The target is a polymerase beta nucleotidyltransferase domain-containing protein from the Bacteroidota/Chlorobiota group.

Target sequence: MTKRKSEILSAITERLVKQFSPSKIYLFGSYAWGIPTKESDIDILILLSESIEPKARRAATAYKALRDFTDFPIDILVRTSEEFVPYSKVAATLHYKIANQGIVLYEE

Starting nanobody, numbered sequentially: QVQLQESGGGLVQAGGSLRLSCAASGNTLSLAIMGWYRQAPGKEREFVAAINNNGNANYADSVKGRFTISRDNAKNTVYLQMNSLKPEDTAVYYCASNLDLYWGQGTQVTVSS

Modelled complex:
Amino acid sequence: MTKRKSEILSAITERLVKQFSPSKIYLFGSYAWGIPTKESDIDILILLSESIEPKARRAATAYKALRDFTDFPIDILVRTSEEFVPYSKVAATLHYKIANQGIVLYEE
Amino acid sequence: QVQLQESGGGLVQAGGSLRLSCAASGNTLSLAIMGWYRQAPGKEREFVAAINNNGNANYADSVKGRFTISRDNAKNTVYLQMNSLKPEDTAVYYCASNLDLYWGQGTQVTVSS
Repeated sequence: MTKRKSEILSAITERLVKQFSPSKIYLFGSYAWGIPTKESDIDILILLSESIEPKARRAATAYKALRDFTDFPIDILVRTSEEFVPYSKVAATLHYKIANQGIVLYEE
Repeated sequence: QVQLQESGGGLVQAGGSLRLSCAASGNTLSLAIMGWYRQAPGKEREFVAAINNNGNANYADSVKGRFTISRDNAKNTVYLQMNSLKPEDTAVYYCASNLDLYWGQGTQVTVSS
């Protein structure tokens, strides 16, 4: 039985919410503002209010939590509000594009 | 299941305007990103515009400044306002659910000189 990407993404979102208790999760990249293909990555940004861990550790935790989701490639960024919000106001940055054109998958 | 129905296509003179509509039904996540694509004779289908459920929009360079995508979330309807139309805009226009790539049947837009 082939599941649709929206259903798989809902399941991924629920698991990431359990793992991180995030303030927000964004979908970005070609699915949010471009022309996706069946080979396109799913690009996700997880926004935390705070974290004591470095970015690489957070990303590793996210990839480990999702290791059984193998239906399509997933790219994950995990950022705190302090890391995200200032750059989300600077034009021509990825964070600006995510904040203005990203799709909110979850918000507390 | 997503269902998409386009309307509003037709024949128009160059420089004219048309407004396309797409009536949509589906779950919230499937409709979170809605788009317009077009396919001209002998060409591949190309991206025109997309809009998320927060109202943020992206456009192909060839239509920026001339086309406006919008949505009415209460009616589950997506619109494409096409101004300053050129013969090069002649195509079948398709509404899409971008996440799952559901397509409507398409509506013909023909721009004459």

All structures and effects described here come from computational prediction, and binding was never measured.

Y102S, in the binder's CDR3, is predicted to leave the stability of the complex essentially unchanged. The tyrosine lies against target R4 and hydrogen bonds to it, whereas serine hardly reaches it. This contact appears dispensable, but nothing is gained and Y102 stays.

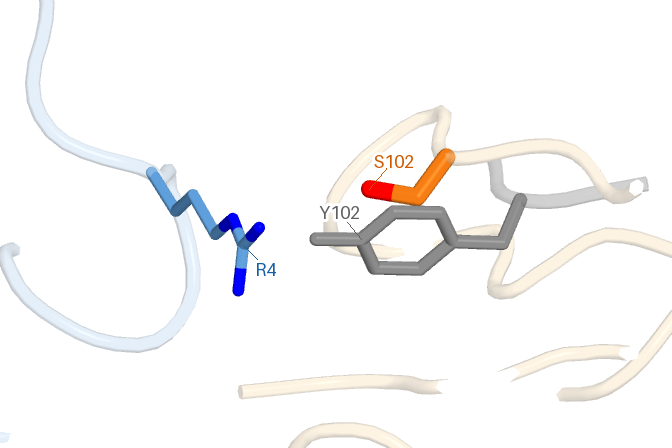
Y102S beside target R4, with the old side chain gray, the new one orange and target residues blue. Throughout, dashed lines are the polar contacts of just the one model drawn; only those that persist from model to model count as bonds in the text.

I33M, in CDR1, also has little predicted effect on stability. The longer methionine keeps the contact with target I103 and adds target A32, while binder Y102 loses its hydrogen bond to target R4. Either hydrophobic residue seems acceptable, and I33 is retained.

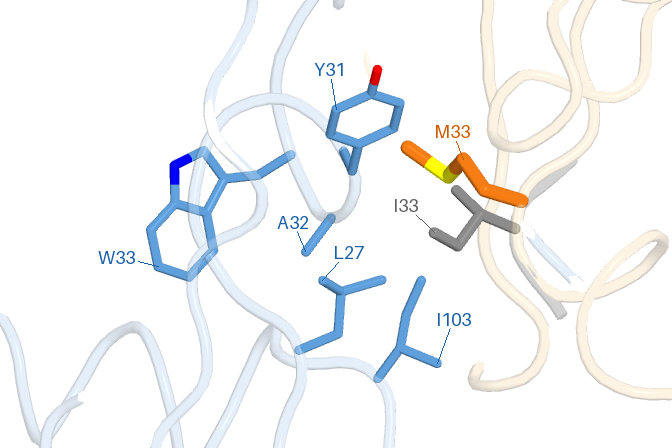
I33M near target Y31, A32 and I103.

The CDR3 mutation D100L is predicted to destabilize the complex. The aspartate rests against target R4 and hydrogen bonds to target S6 and the backbone of K5 and S6. A carboxylate suits the exposed backbone amides at the start of a helix, and leucine cannot accept these bonds. That probably explains the loss, although the mutant has no reliable pose to inspect.

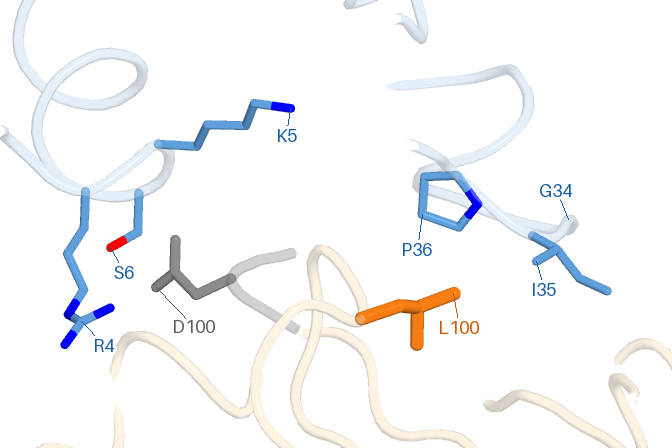
D100L laid onto the earlier design's pose, near target R4, K5 and S6.

At the neighboring position, L99Y is predicted to make the complex less stable. The leucine sits against target S6, L9 and Y31, a largely hydrophobic patch. Tyrosine may be too bulky or too polar for it, but the mutant cannot be placed with confidence.

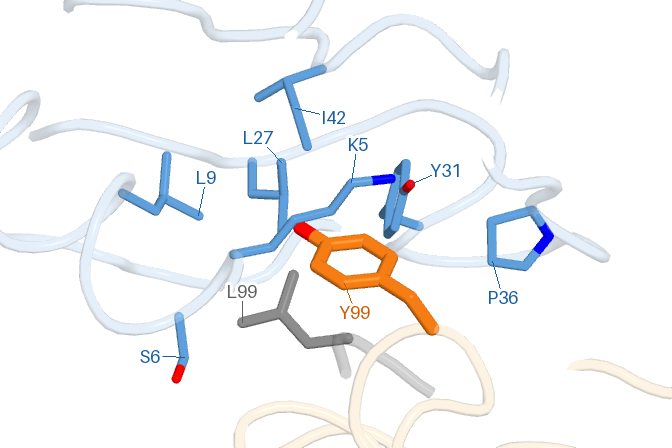
L99Y superimposed on the earlier design's pose, near target S6, L9 and Y31.

L99K is likewise predicted to destabilize the complex. Its binding geometry is uncertain too, but lysine would bring a charge to the patch around target L9 and Y31, where partial burial is likely to be costly. L99 remains in place.

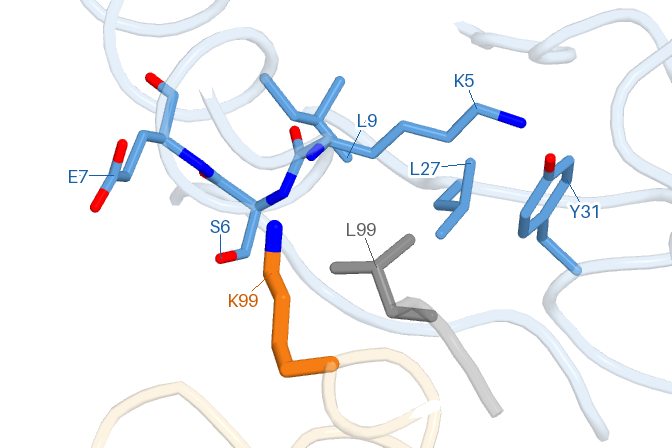
L99K laid onto the earlier design's pose, near target K5, L9 and Y31.

N98I, also in CDR3, is predicted to stabilize the complex and becomes the best design so far. Asparagine only grazes target Y31, G34 and P36, whereas isoleucine packs against target Y31 and I103, plausibly a better match for their nonpolar surfaces. The pose also shifts: binder T28, L31 and R45 pick up target R4, E7 and I35, respectively, while binder L29 and S30 lose target S6 and binder F47 loses target I35. The benefit may therefore not be purely local.

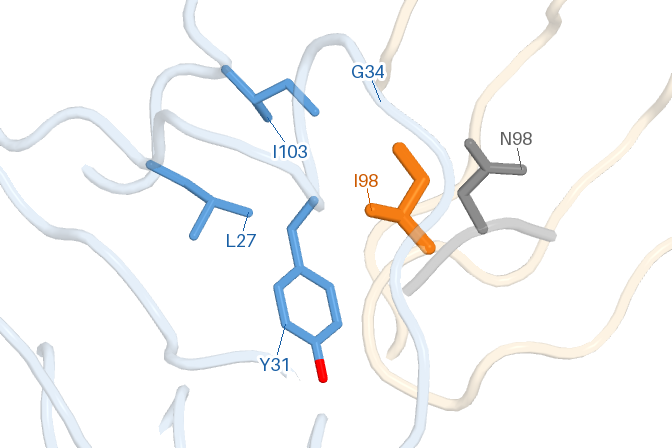
N98I near target Y31, G34 and I103.

Adding A32F in CDR1 makes no appreciable difference to predicted stability. Alanine scarcely meets target S6, while phenylalanine lies against both R4 and S6. However, binder T28 and L31 lose their contacts with target R4 and E7, perhaps canceling the gain. The mutation is not kept.

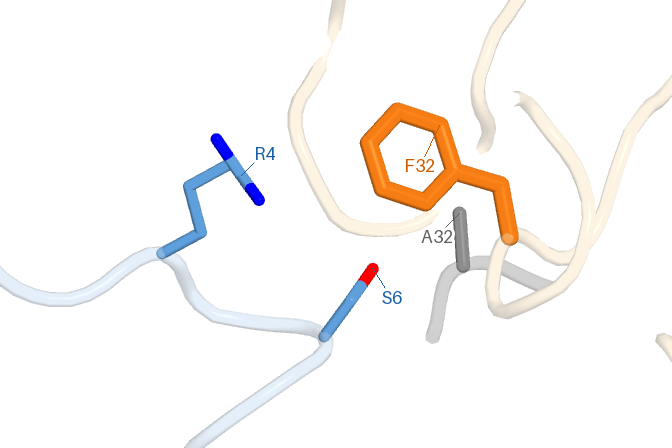
A32F beside target R4 and S6.

I98W is predicted to destabilize the complex severely. It replaces the isoleucine touching target Y31 and I103 with a much larger indole, and no dependable pose emerges. Hydrophobicity alone seems insufficient here, probably because space is limited.

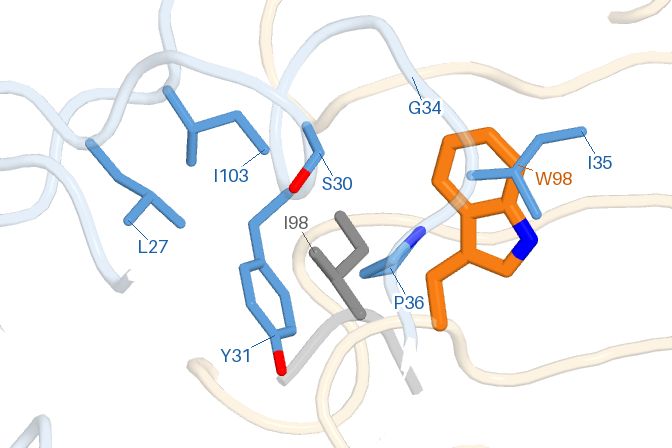
I98W near target Y31, P36 and I103.

With N56S in CDR2, the complex is predicted to become more stable. In the shifted pose the asparagine has no consistent partner, whereas serine settles against target V104, suggesting that a shorter side chain fits this strand better. CDR1 also rearranges, trading the contacts of binder T28 and L31 for backbone hydrogen bonds from binder N27 and S30 to target R4 and S6, and a contact between binder S30 and target E7. The best design so far is now N56S/N98I.

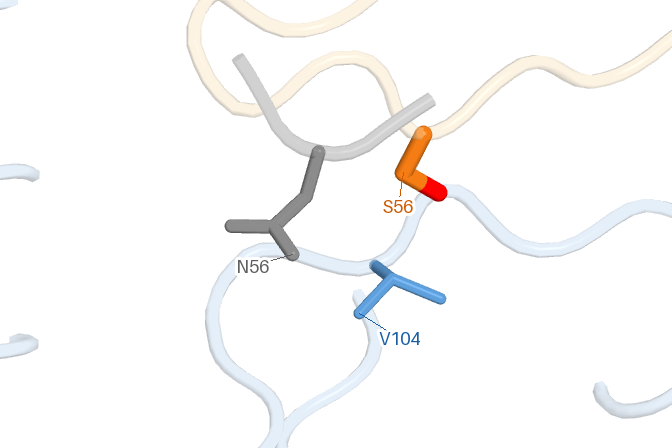
N56S beside target V104.

L99F is predicted to destabilize this complex. Phenylalanine keeps target L9 and Y31 and reaches K5 and I42, but gives up S6. Together with the tyrosine result, this suggests that an aromatic ring fits the site less well than leucine, even without a hydroxyl.

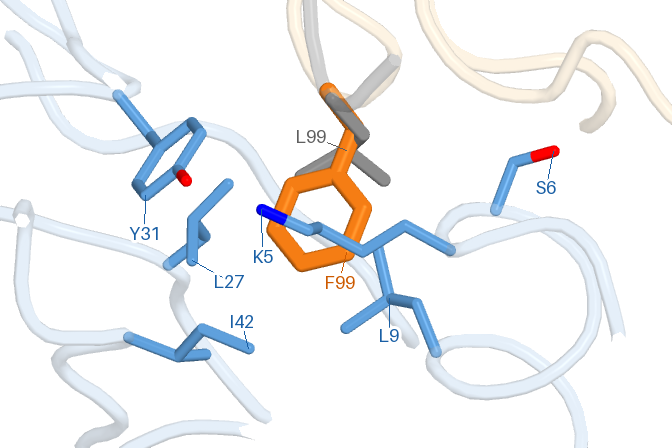
L99F among target K5, S6, L9, Y31 and I42.

A50Y, in CDR2, is also predicted to reduce stability. Like alanine, tyrosine touches target I103, and it adds a hydrogen bond to the backbone of target G102. Binder T28 and D100 gain contacts, but binder N27 and S30 lose theirs with target R4, S6 and E7. Accommodating the ring may displace CDR1, so A50 stays.

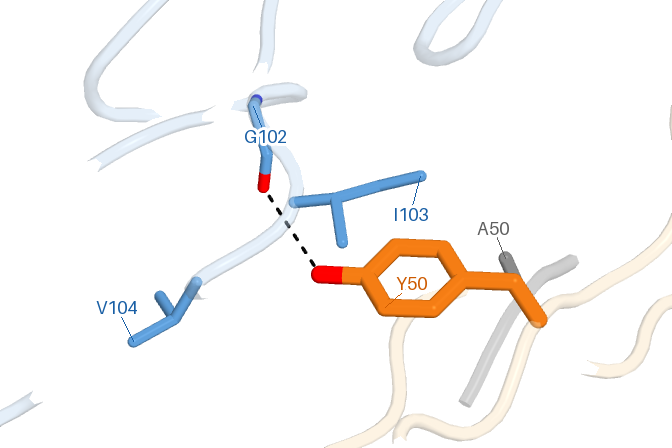
A50Y beside target G102, I103 and V104.

Strong destabilization is predicted for the CDR2 mutation N52E. Both residues hydrogen bond to the backbone of target V104, and glutamate also contacts I103. Binder S30 loses target S6 and E7, while binder L29 gains E7. These changes hardly explain so large an effect, although a charge against the hydrophobic strand may be unfavorable.

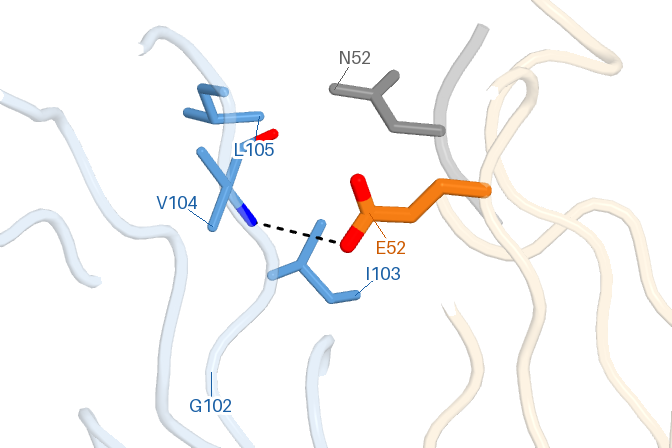
N52E near target I103, V104 and L105.

S56G is predicted to destabilize the complex. Glycine loses the contact with target V104, and binder N27 and S30 lose the contacts that arrived with serine. Position 56 seems to need a side chain, albeit a small one, and S56 is retained.

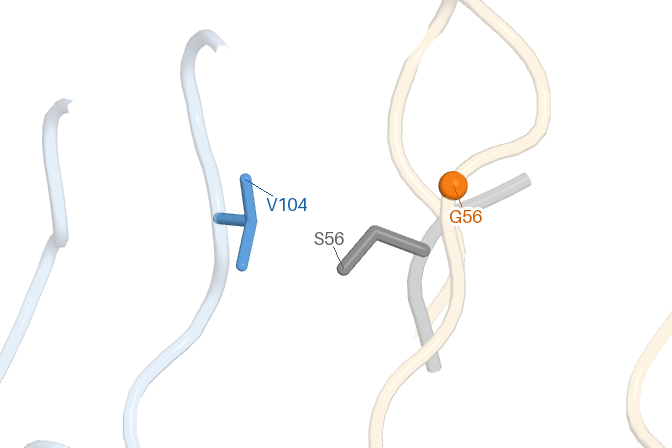
S56G beside target V104.

The double mutant N58S/L99I is predicted to stabilize the complex and becomes the best design so far. In CDR2, serine preserves the asparagine's packing and backbone hydrogen bond with target Q101 but no longer touches G102. In CDR3, isoleucine keeps target S6, L9 and Y31 and adds K5. Binder S56 also gains a hydrogen bond to the backbone of target V104, and binder D100 packs against target S6. Both ends of the interface may fit more closely, but neither mutation is tested alone, so their contributions cannot be separated.

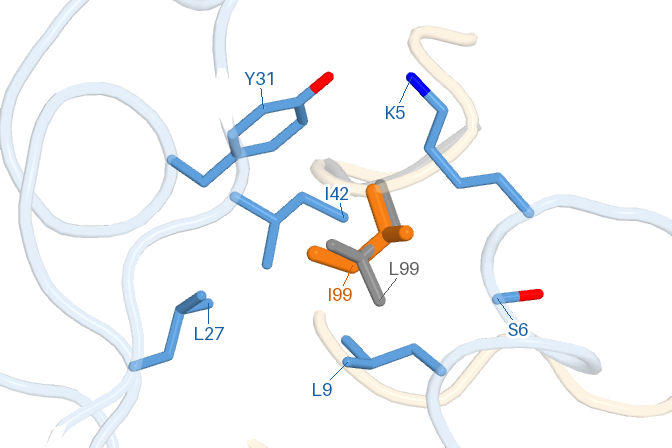
L99I among target K5, S6, L9 and Y31.

Further stabilization is predicted for I98V, which is carried forward. Valine maintains the contact with target Y31, and binder L29 loses a backbone hydrogen bond to target R4. The contacts do not explain the gain, though a preference for a compact hydrophobic residue would fit the results with asparagine, isoleucine and tryptophan.

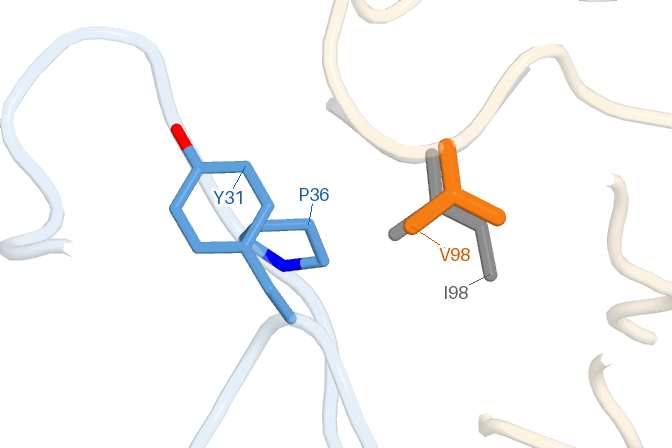
I98V beside target Y31 and P36.

N52S is predicted to destabilize the complex sharply and is not kept. Serine still hydrogen bonds to the backbone of target V104 but loses I103, which binder A50 now touches. Binder N54 and S30 lose hydrogen bonds to target V104 and S6, and binder F47 loses target G34. With glutamate also disfavored, asparagine's particular length and neutral amide may be what positions this loop.

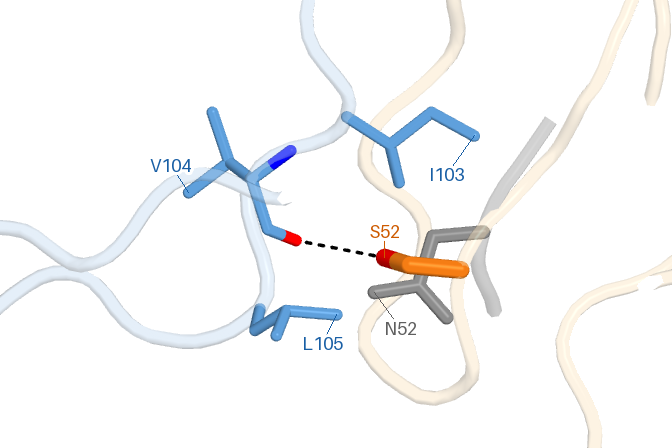
N52S near target I103, V104 and L105.

The best design overall is N56S/N58S/N98V/L99I, which has a confidently modelled interface and is predicted to form a far more stable complex than the starting nanobody.

Final sequence: QVQLQESGGGLVQAGGSLRLSCAASGNTLSLAIMGWYRQAPGKEREFVAAINNNGSASYADSVKGRFTISRDNAKNTVYLQMNSLKPEDTAVYYCASVIDLYWGQGTQVTVSS

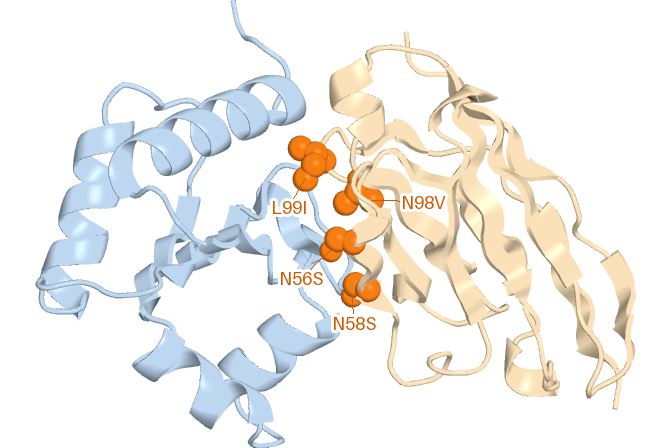
The final complex, with the target pale blue, the binder pale orange and the mutated side chains as orange spheres.

Against this target, the predictions favor compact aliphatic residues in CDR3: valine at binder position 98 against target Y31, and isoleucine or leucine at 99 against target S6, L9 and Y31. Next to them, they favor aspartate at 100, hydrogen bonding to the start of the target helix at K5 and S6. In CDR2, they favor small, neutral polar residues that bond to the target backbone, with asparagine at 52 and serine at 56 facing V104. Serine at 58, facing target Q101, is supported only together with L99I. Binder positions 32, 33 and 102 tolerate the substitutions tried, without benefit. The predictions argue against aromatic rings at 50, 98 and 99, lysine at 99, leucine at 100, glutamate or serine at 52, and glycine at 56.